The surface covered by the binder combines a polar stretch of loop and helix, bordered by basic side chains, with a broad patch of aromatic and aliphatic residues. It belongs to a family IIIA HAD phosphatase from Fannyhessea vaginae, of which the sequence used may represent one domain.

Target sequence: MSLFTPDDYYKRVDCIPFEYLLEHDVRCILIDRDNTCVPRTTKRVPSEILAWFNHVQHELHIPIYVVSNNVHVRQVQKSAHELGCEALSHAMKPSPRVLTALLRKLDIKPEHALMIGDQIFTDIVAGRLAQTQTILVRPQSKRDLWYTYFLRVLEFFIVRNKNFKG

Starting design, a helical minibinder of 72 residues: MSPHERVQEAIRTSKSFAELLEAVTKIAEEKEDAAYAEAGDEDDISDEDFDTMDFLNDLVELLFILVFFFEQ

Nothing was measured in the laboratory: all structures were predicted, and each effect was judged from the computed interface. Each mutant was built on and compared with the best design so far, termed the template.

## Met53Ala and Phe64Tyr

In the binder's third helix, Met53 contacted target His72, and Phe64 lay against target Asn69 and Met92. Substituting both was predicted to be tolerated, and the template was kept. The new residues retained these partners, including a backbone hydrogen bond to His72, which probably explains the neutral result.

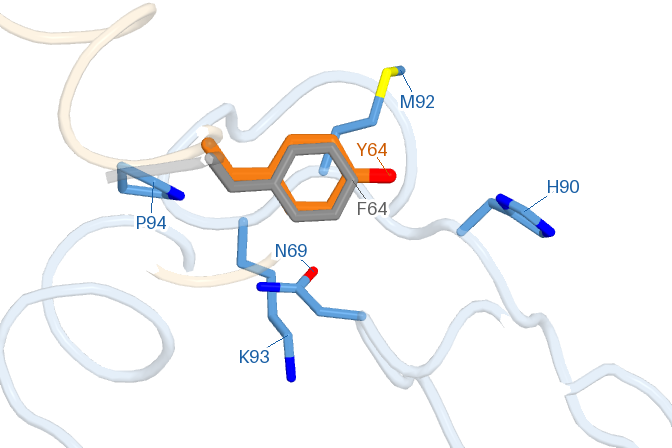
Phe64Tyr beside target Asn69 and Met92, with the old side chain gray, the new one orange and target residues blue. In every panel, a dashed line is a polar contact in that particular model; a bond that most other predictions lack is treated as absent in the text.

## Lys31His and Glu61Asp

Binder Lys31, in the second helix, had no steady partner, while Glu61, in the third, touched target Asn69 and Thr122 and hydrogen-bonded to Gln119. The pair was predicted to be tolerated but was not adopted. His31 remained unengaged, and the shorter Asp61 hydrogen-bonded to Asn69 and Gln119, perhaps offsetting its reduced packing.

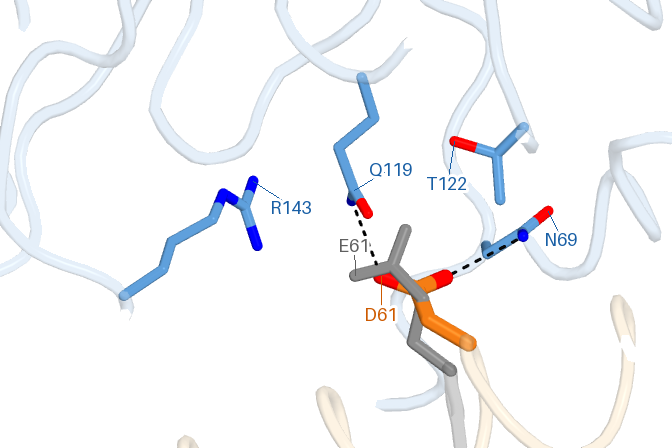
Glu61Asp among target Asn69, Gln119 and Thr122.

## Glu32Lys and Leu59Lys

From the binder's second helix, Glu32 rested against target His72 and Arg74 and hydrogen-bonded to the backbone of Val73 and Arg74. Binder Leu59, in the third helix, grazed target Val153. This mutant was predicted to be severely damaging and could not be placed reliably. Lysine plausibly suits the basic site at position 32 poorly, although neither substitution was isolated.

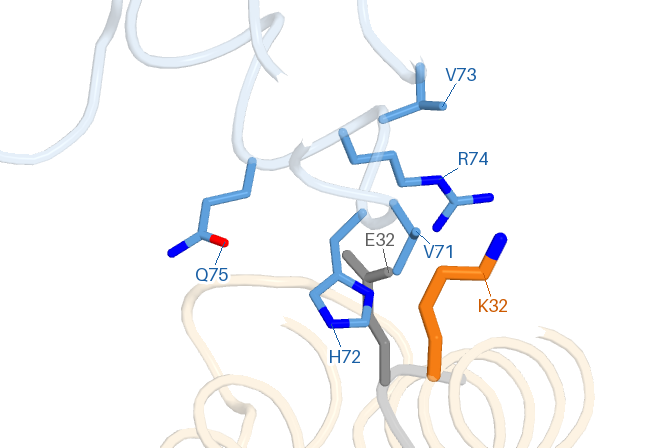
Glu32Lys near target His72, Val73 and Arg74.

## Phe64Val

Valine replaced the binder ring lying against target Asn69 and Met92. The prediction was of a tolerated change, leaving the template as it was. Val64 reached only Met92, suggesting that a smaller nonpolar group sufficed.

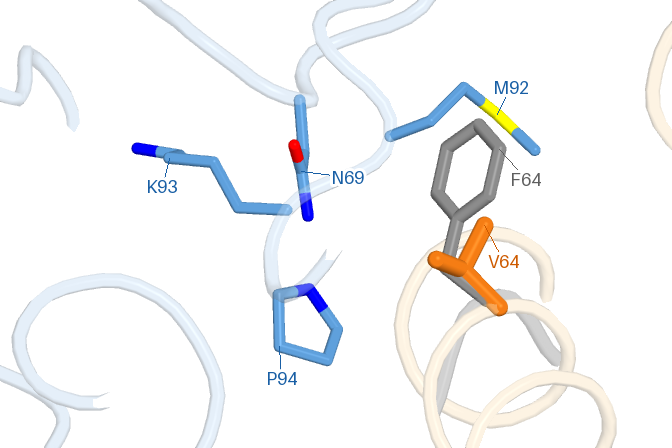
Phe64Val beside target Asn69 and Met92.

## Ala28Gly and Glu61Asp

Binder Ala28, in the second helix, touched target Val71, while Glu61 engaged target Asn69, Gln119 and Thr122. Shortening both was predicted to be advantageous, and this mutant became the template. Gly28 formed a backbone hydrogen bond to target His72, and Asp61 bonded to Asn69 and Gln119. Binder Thr25 now met Val71, and binder Glu32 and Met53 reached target Gln75. Losing a methyl group may have let the helix settle closer, but glycine was never tested alone.

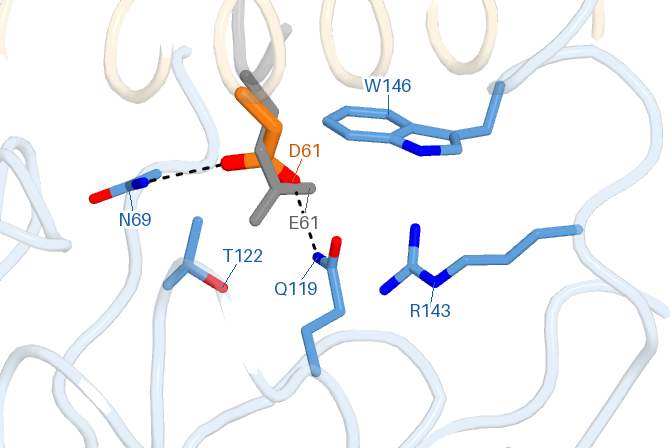
Glu61Asp with target Asn69, Gln119 and Thr122.

## Glu32Lys and Asp54Gly

Binder Glu32 now bonded to the target backbone from Val73 to Gln75, and Asp54, in the third helix, formed salt bridges with target Arg40 and Lys43. Replacing both acids was predicted to be highly damaging. No dependable arrangement emerged, possibly because the binder had lost charge complementarity at both sites.

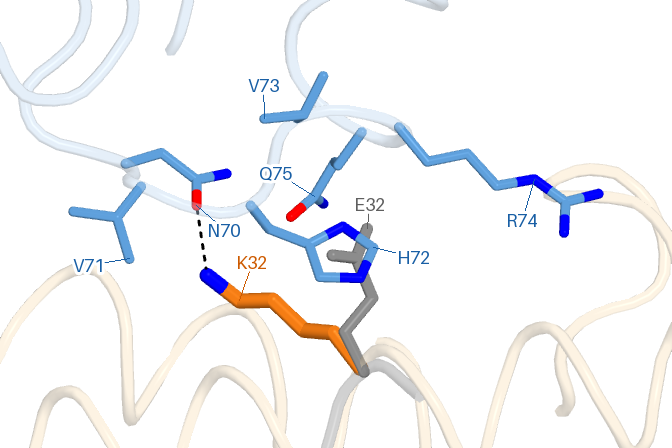
Glu32Lys alongside target Asn70 to Gln75.

## Met53Ala

In this template, binder Met53 lay against target His72 and Gln75. Its truncation was predicted to be damaging. Ala53 kept His72 but lost Gln75, a contact absent from the starting design, which may explain why alanine had earlier been tolerated alongside Phe64Tyr.

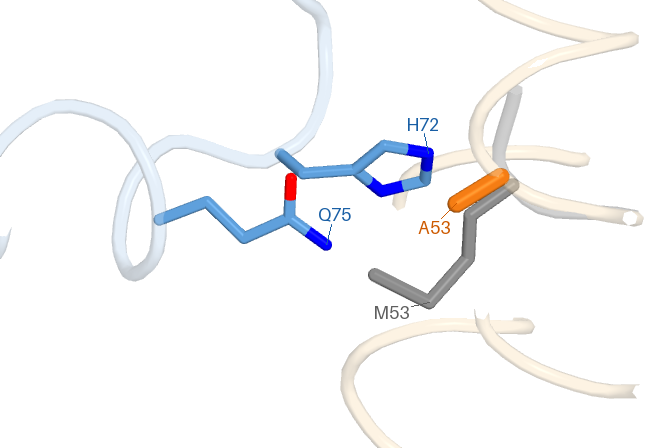
Met53Ala beside target His72 and Gln75.

## Asp61Asn

Binder Asp61, hydrogen-bonded to target Asn69 and Gln119, was exchanged for its amide. Predicted to be tolerated, the substitution was not carried forward. Asn61 kept both partners, implying that hydrogen bonding mattered more here than charge.

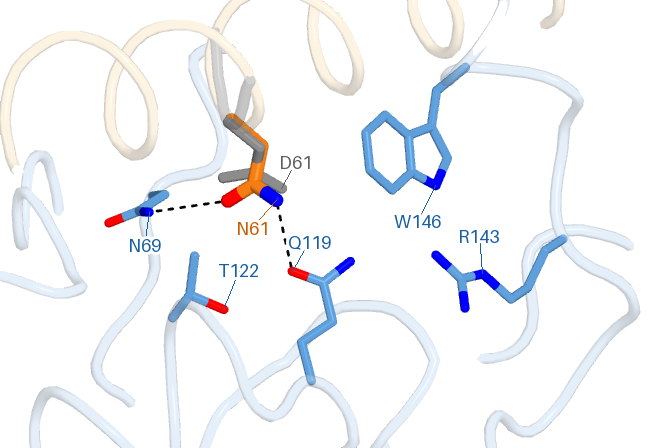
Asp61Asn near target Asn69 and Gln119.

## Asp61Ser and Leu62Phe

Binder Asp61 bonded to target Asn69 and Gln119, while neighbouring Leu62 sat against target Trp146 and Phe150. Together, the substitutions were predicted to be damaging. Ser61 only brushed target Gln119 and Thr122, and Phe62 retained just Phe150. Serine may have been too short, or phenylalanine the wrong shape, and their effects could not be separated.

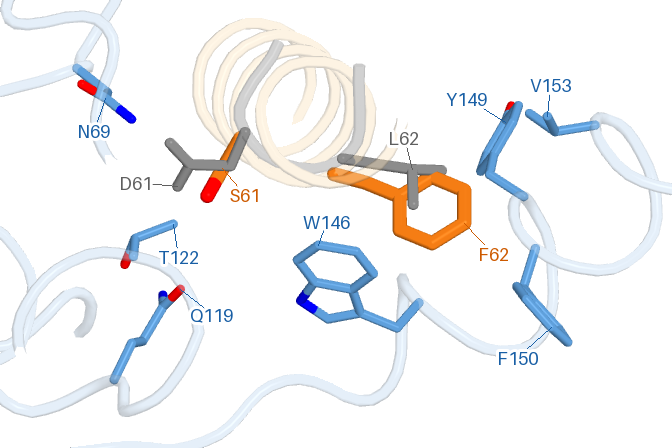
Asp61Ser and Leu62Phe with target Gln119, Thr122, Trp146 and Phe150.

## Glu32Ile

Isoleucine replaced the binder glutamate that bonded to the backbone of target Val73, Arg74 and Gln75. This alone was predicted to be severely damaging, and the binder's position became uncertain. Exposed backbone amides at the start of a helix favor hydrogen-bond acceptors, so the nonpolar side chain probably left this helix uncapped.

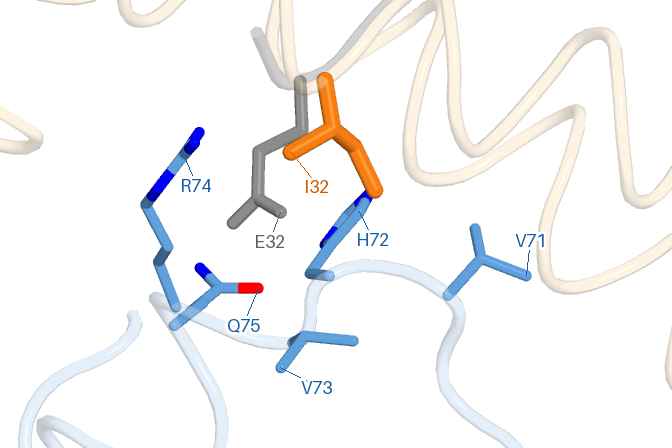
Glu32Ile facing target Val73, Arg74 and Gln75.

## Met53Gln and Asn57Trp

Along the binder's third helix, Met53 touched target His72 and Gln75, while Asn57 hydrogen-bonded to target Asn70 and the Val71 backbone. A strongly damaging effect was predicted, with no trustworthy complex to inspect. Tryptophan may have crowded the target loop, though glutamine could also have contributed.

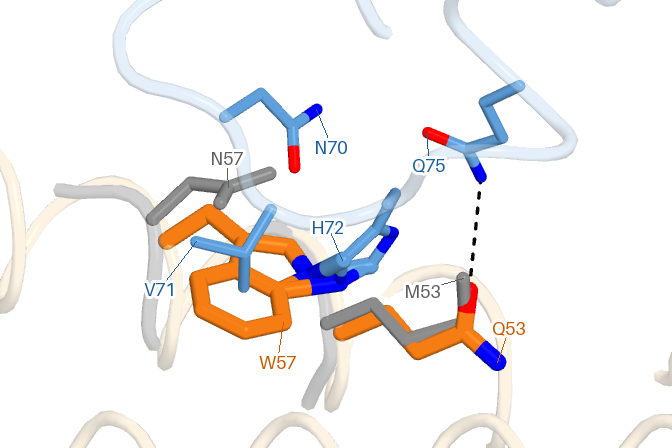
Met53Gln and Asn57Trp beside target Asn70, Val71, His72 and Gln75.

## Ile45Tyr

Ile45, in the loop between the binder's second and third helices, had no lasting target contact. Tyrosine there was predicted to be advantageous and entered the template. It only skimmed target Arg74 and Gln75, while binder Glu42 gained contact with Arg74 and binder Met53 lost Gln75. These small shifts did not clearly explain the gain.

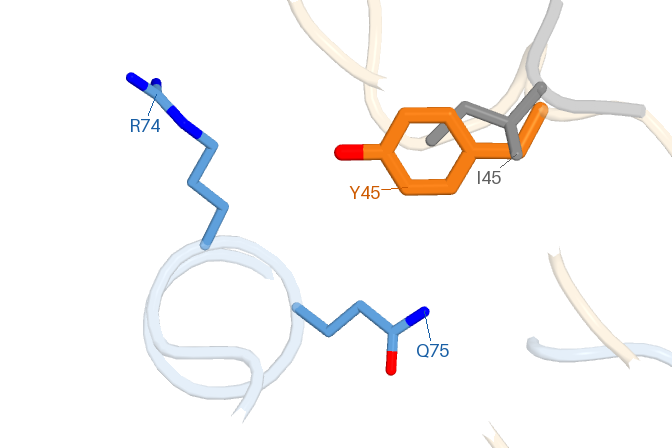
Ile45Tyr near target Arg74 and Gln75.

## Glu42Pro and Phe64Tyr

Glu42, in the same binder loop, touched target Arg74 and formed a salt bridge with Lys78, while Phe64 met target Asn69 and Met92. The combination was predicted to be advantageous, and both substitutions were retained. Pro42 lay against target Arg74, Gln75 and Lys78, Tyr64 kept the old ring's partners, and binder Glu29 gained a hydrogen bond to target His90. Proline may have stiffened the loop favorably, but its contribution was not isolated.

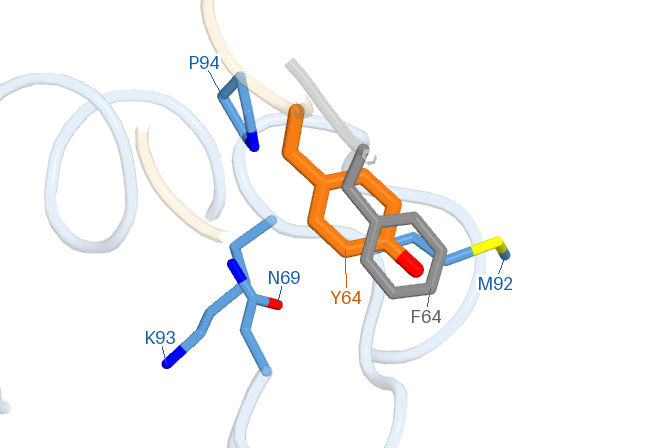
Phe64Tyr with target Asn69, Met92, Lys93 and Pro94.

## Glu32Asn and Tyr36Gln

Binder Glu32 bonded to the target backbone from Val73 to Gln75, and Tyr36, a helical turn away, leaned on target Arg74. The mutant was predicted to be highly damaging. Gln36 still touched Arg74, but Asn32 lost the Gln75 bond and its packing against Arg74. A shorter, neutral side chain probably capped the helix less well, although losing the aromatic ring may also have mattered.

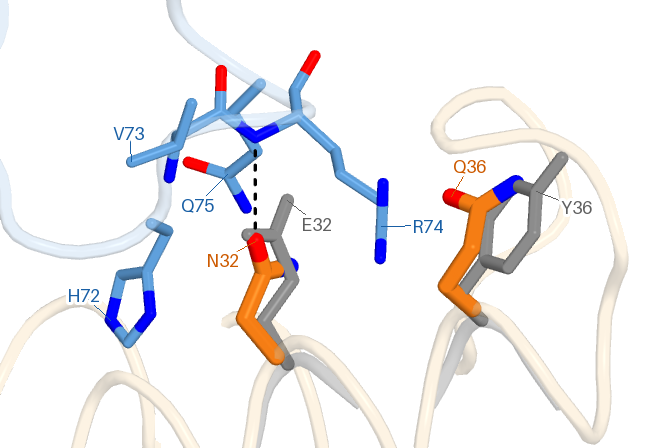
Glu32Asn and Tyr36Gln alongside target His72 to Gln75.

## Glu32Asp

This substitution shortened the binder acid bonded to target Val73, Arg74 and Gln75 while preserving its charge. It was predicted to be severely damaging. Asp32 gained a salt bridge with Arg74 but lost the backbone bonds to Val73 and Gln75, suggesting that charge could not compensate for reach.

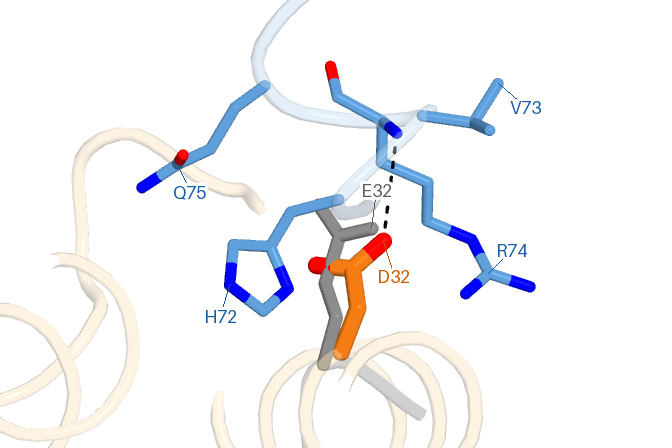
Glu32Asp facing target Val73, Arg74 and Gln75.

## Lys15Ser

Lys15, in the loop after the binder's first helix, made a backbone hydrogen bond to target Arg160. Serine was predicted to be tolerated, and the template stood. The bond persisted, presumably because it did not depend on the side chain.

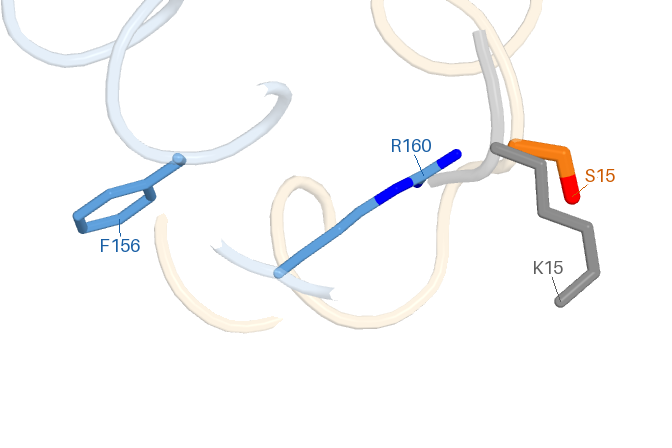
Lys15Ser near target Phe156 and Arg160.

## Tyr36Asp and Asp58Trp

Binder Tyr36 rested on target Arg74, while Asp58, in the third helix, paired with target Arg40 and touched Trp146. Changing both was predicted to be strongly damaging. The binder shifted, with Asp36 meeting target His72 and Trp58 lying among target Trp146, Tyr149 and Phe150. The added aromatic contacts apparently did not make up for the lost interactions with the arginines.

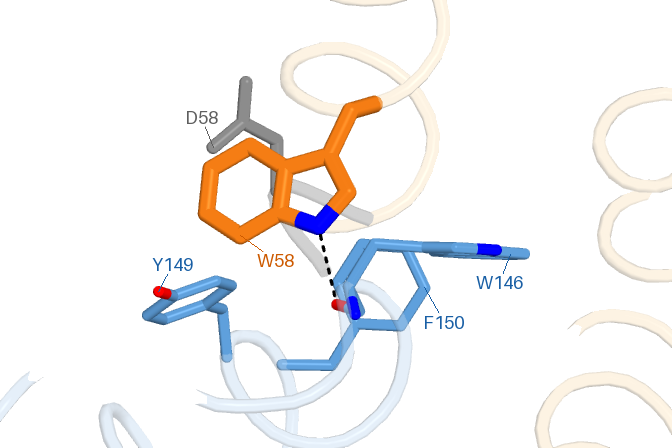
Asp58Trp among target Trp146, Tyr149 and Phe150, with the old binder superimposed on the new pose.

## The resulting interface

The best design was the Glu42Pro and Phe64Tyr mutant, which also carried Ala28Gly, Ile45Tyr and Glu61Asp. Its interface was modelled with confidence and predicted to be far better than that of the starting design.

Final sequence: MSPHERVQEAIRTSKSFAELLEAVTKIGEEKEDAAYAEAGDPDDYSDEDFDTMDFLNDLVDLLYILVFFFEQ

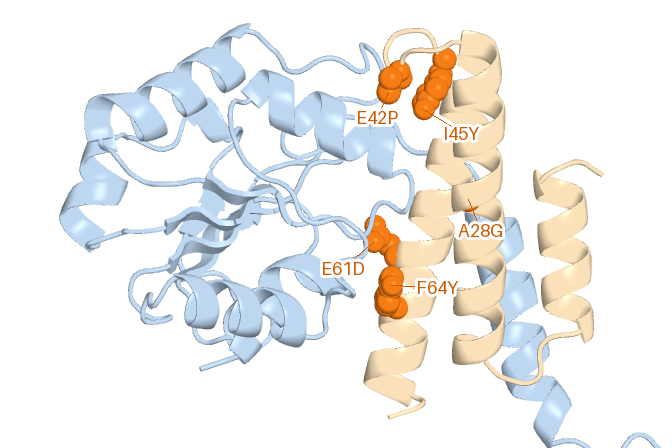
The final complex, with the target pale blue, the binder pale orange and side chains differing from the start as orange spheres.

Above all, the predictions favored glutamate at binder position 32, with the length and acceptor groups to reach the backbone of target Val73 to Gln75. Every mutant that replaced it fared far worse. Position 61 accepted aspartate, glutamate or asparagine, each able to hydrogen-bond to target Gln119, and position 64 accepted valine or an aromatic ring against target Met92. Tyrosine was favored at position 45, as were Gly28 and Pro42 within their respective pairs.

Around these positions, the favored binder set Asn57 against the target loop, Tyr36 against target Arg74, and Asp54 and Asp58 against target Arg40. Its nonpolar Phe17, Leu62, Ile65, Phe68 and Phe69 covered the hydrophobic patch, although most were never varied. The predictions argued against truncating binder Met53 where it reached target Gln75 and, less certainly because the substitutions were paired, against trading the polar contacts at positions 54, 57, 58 and 61 for very small or bulky side chains.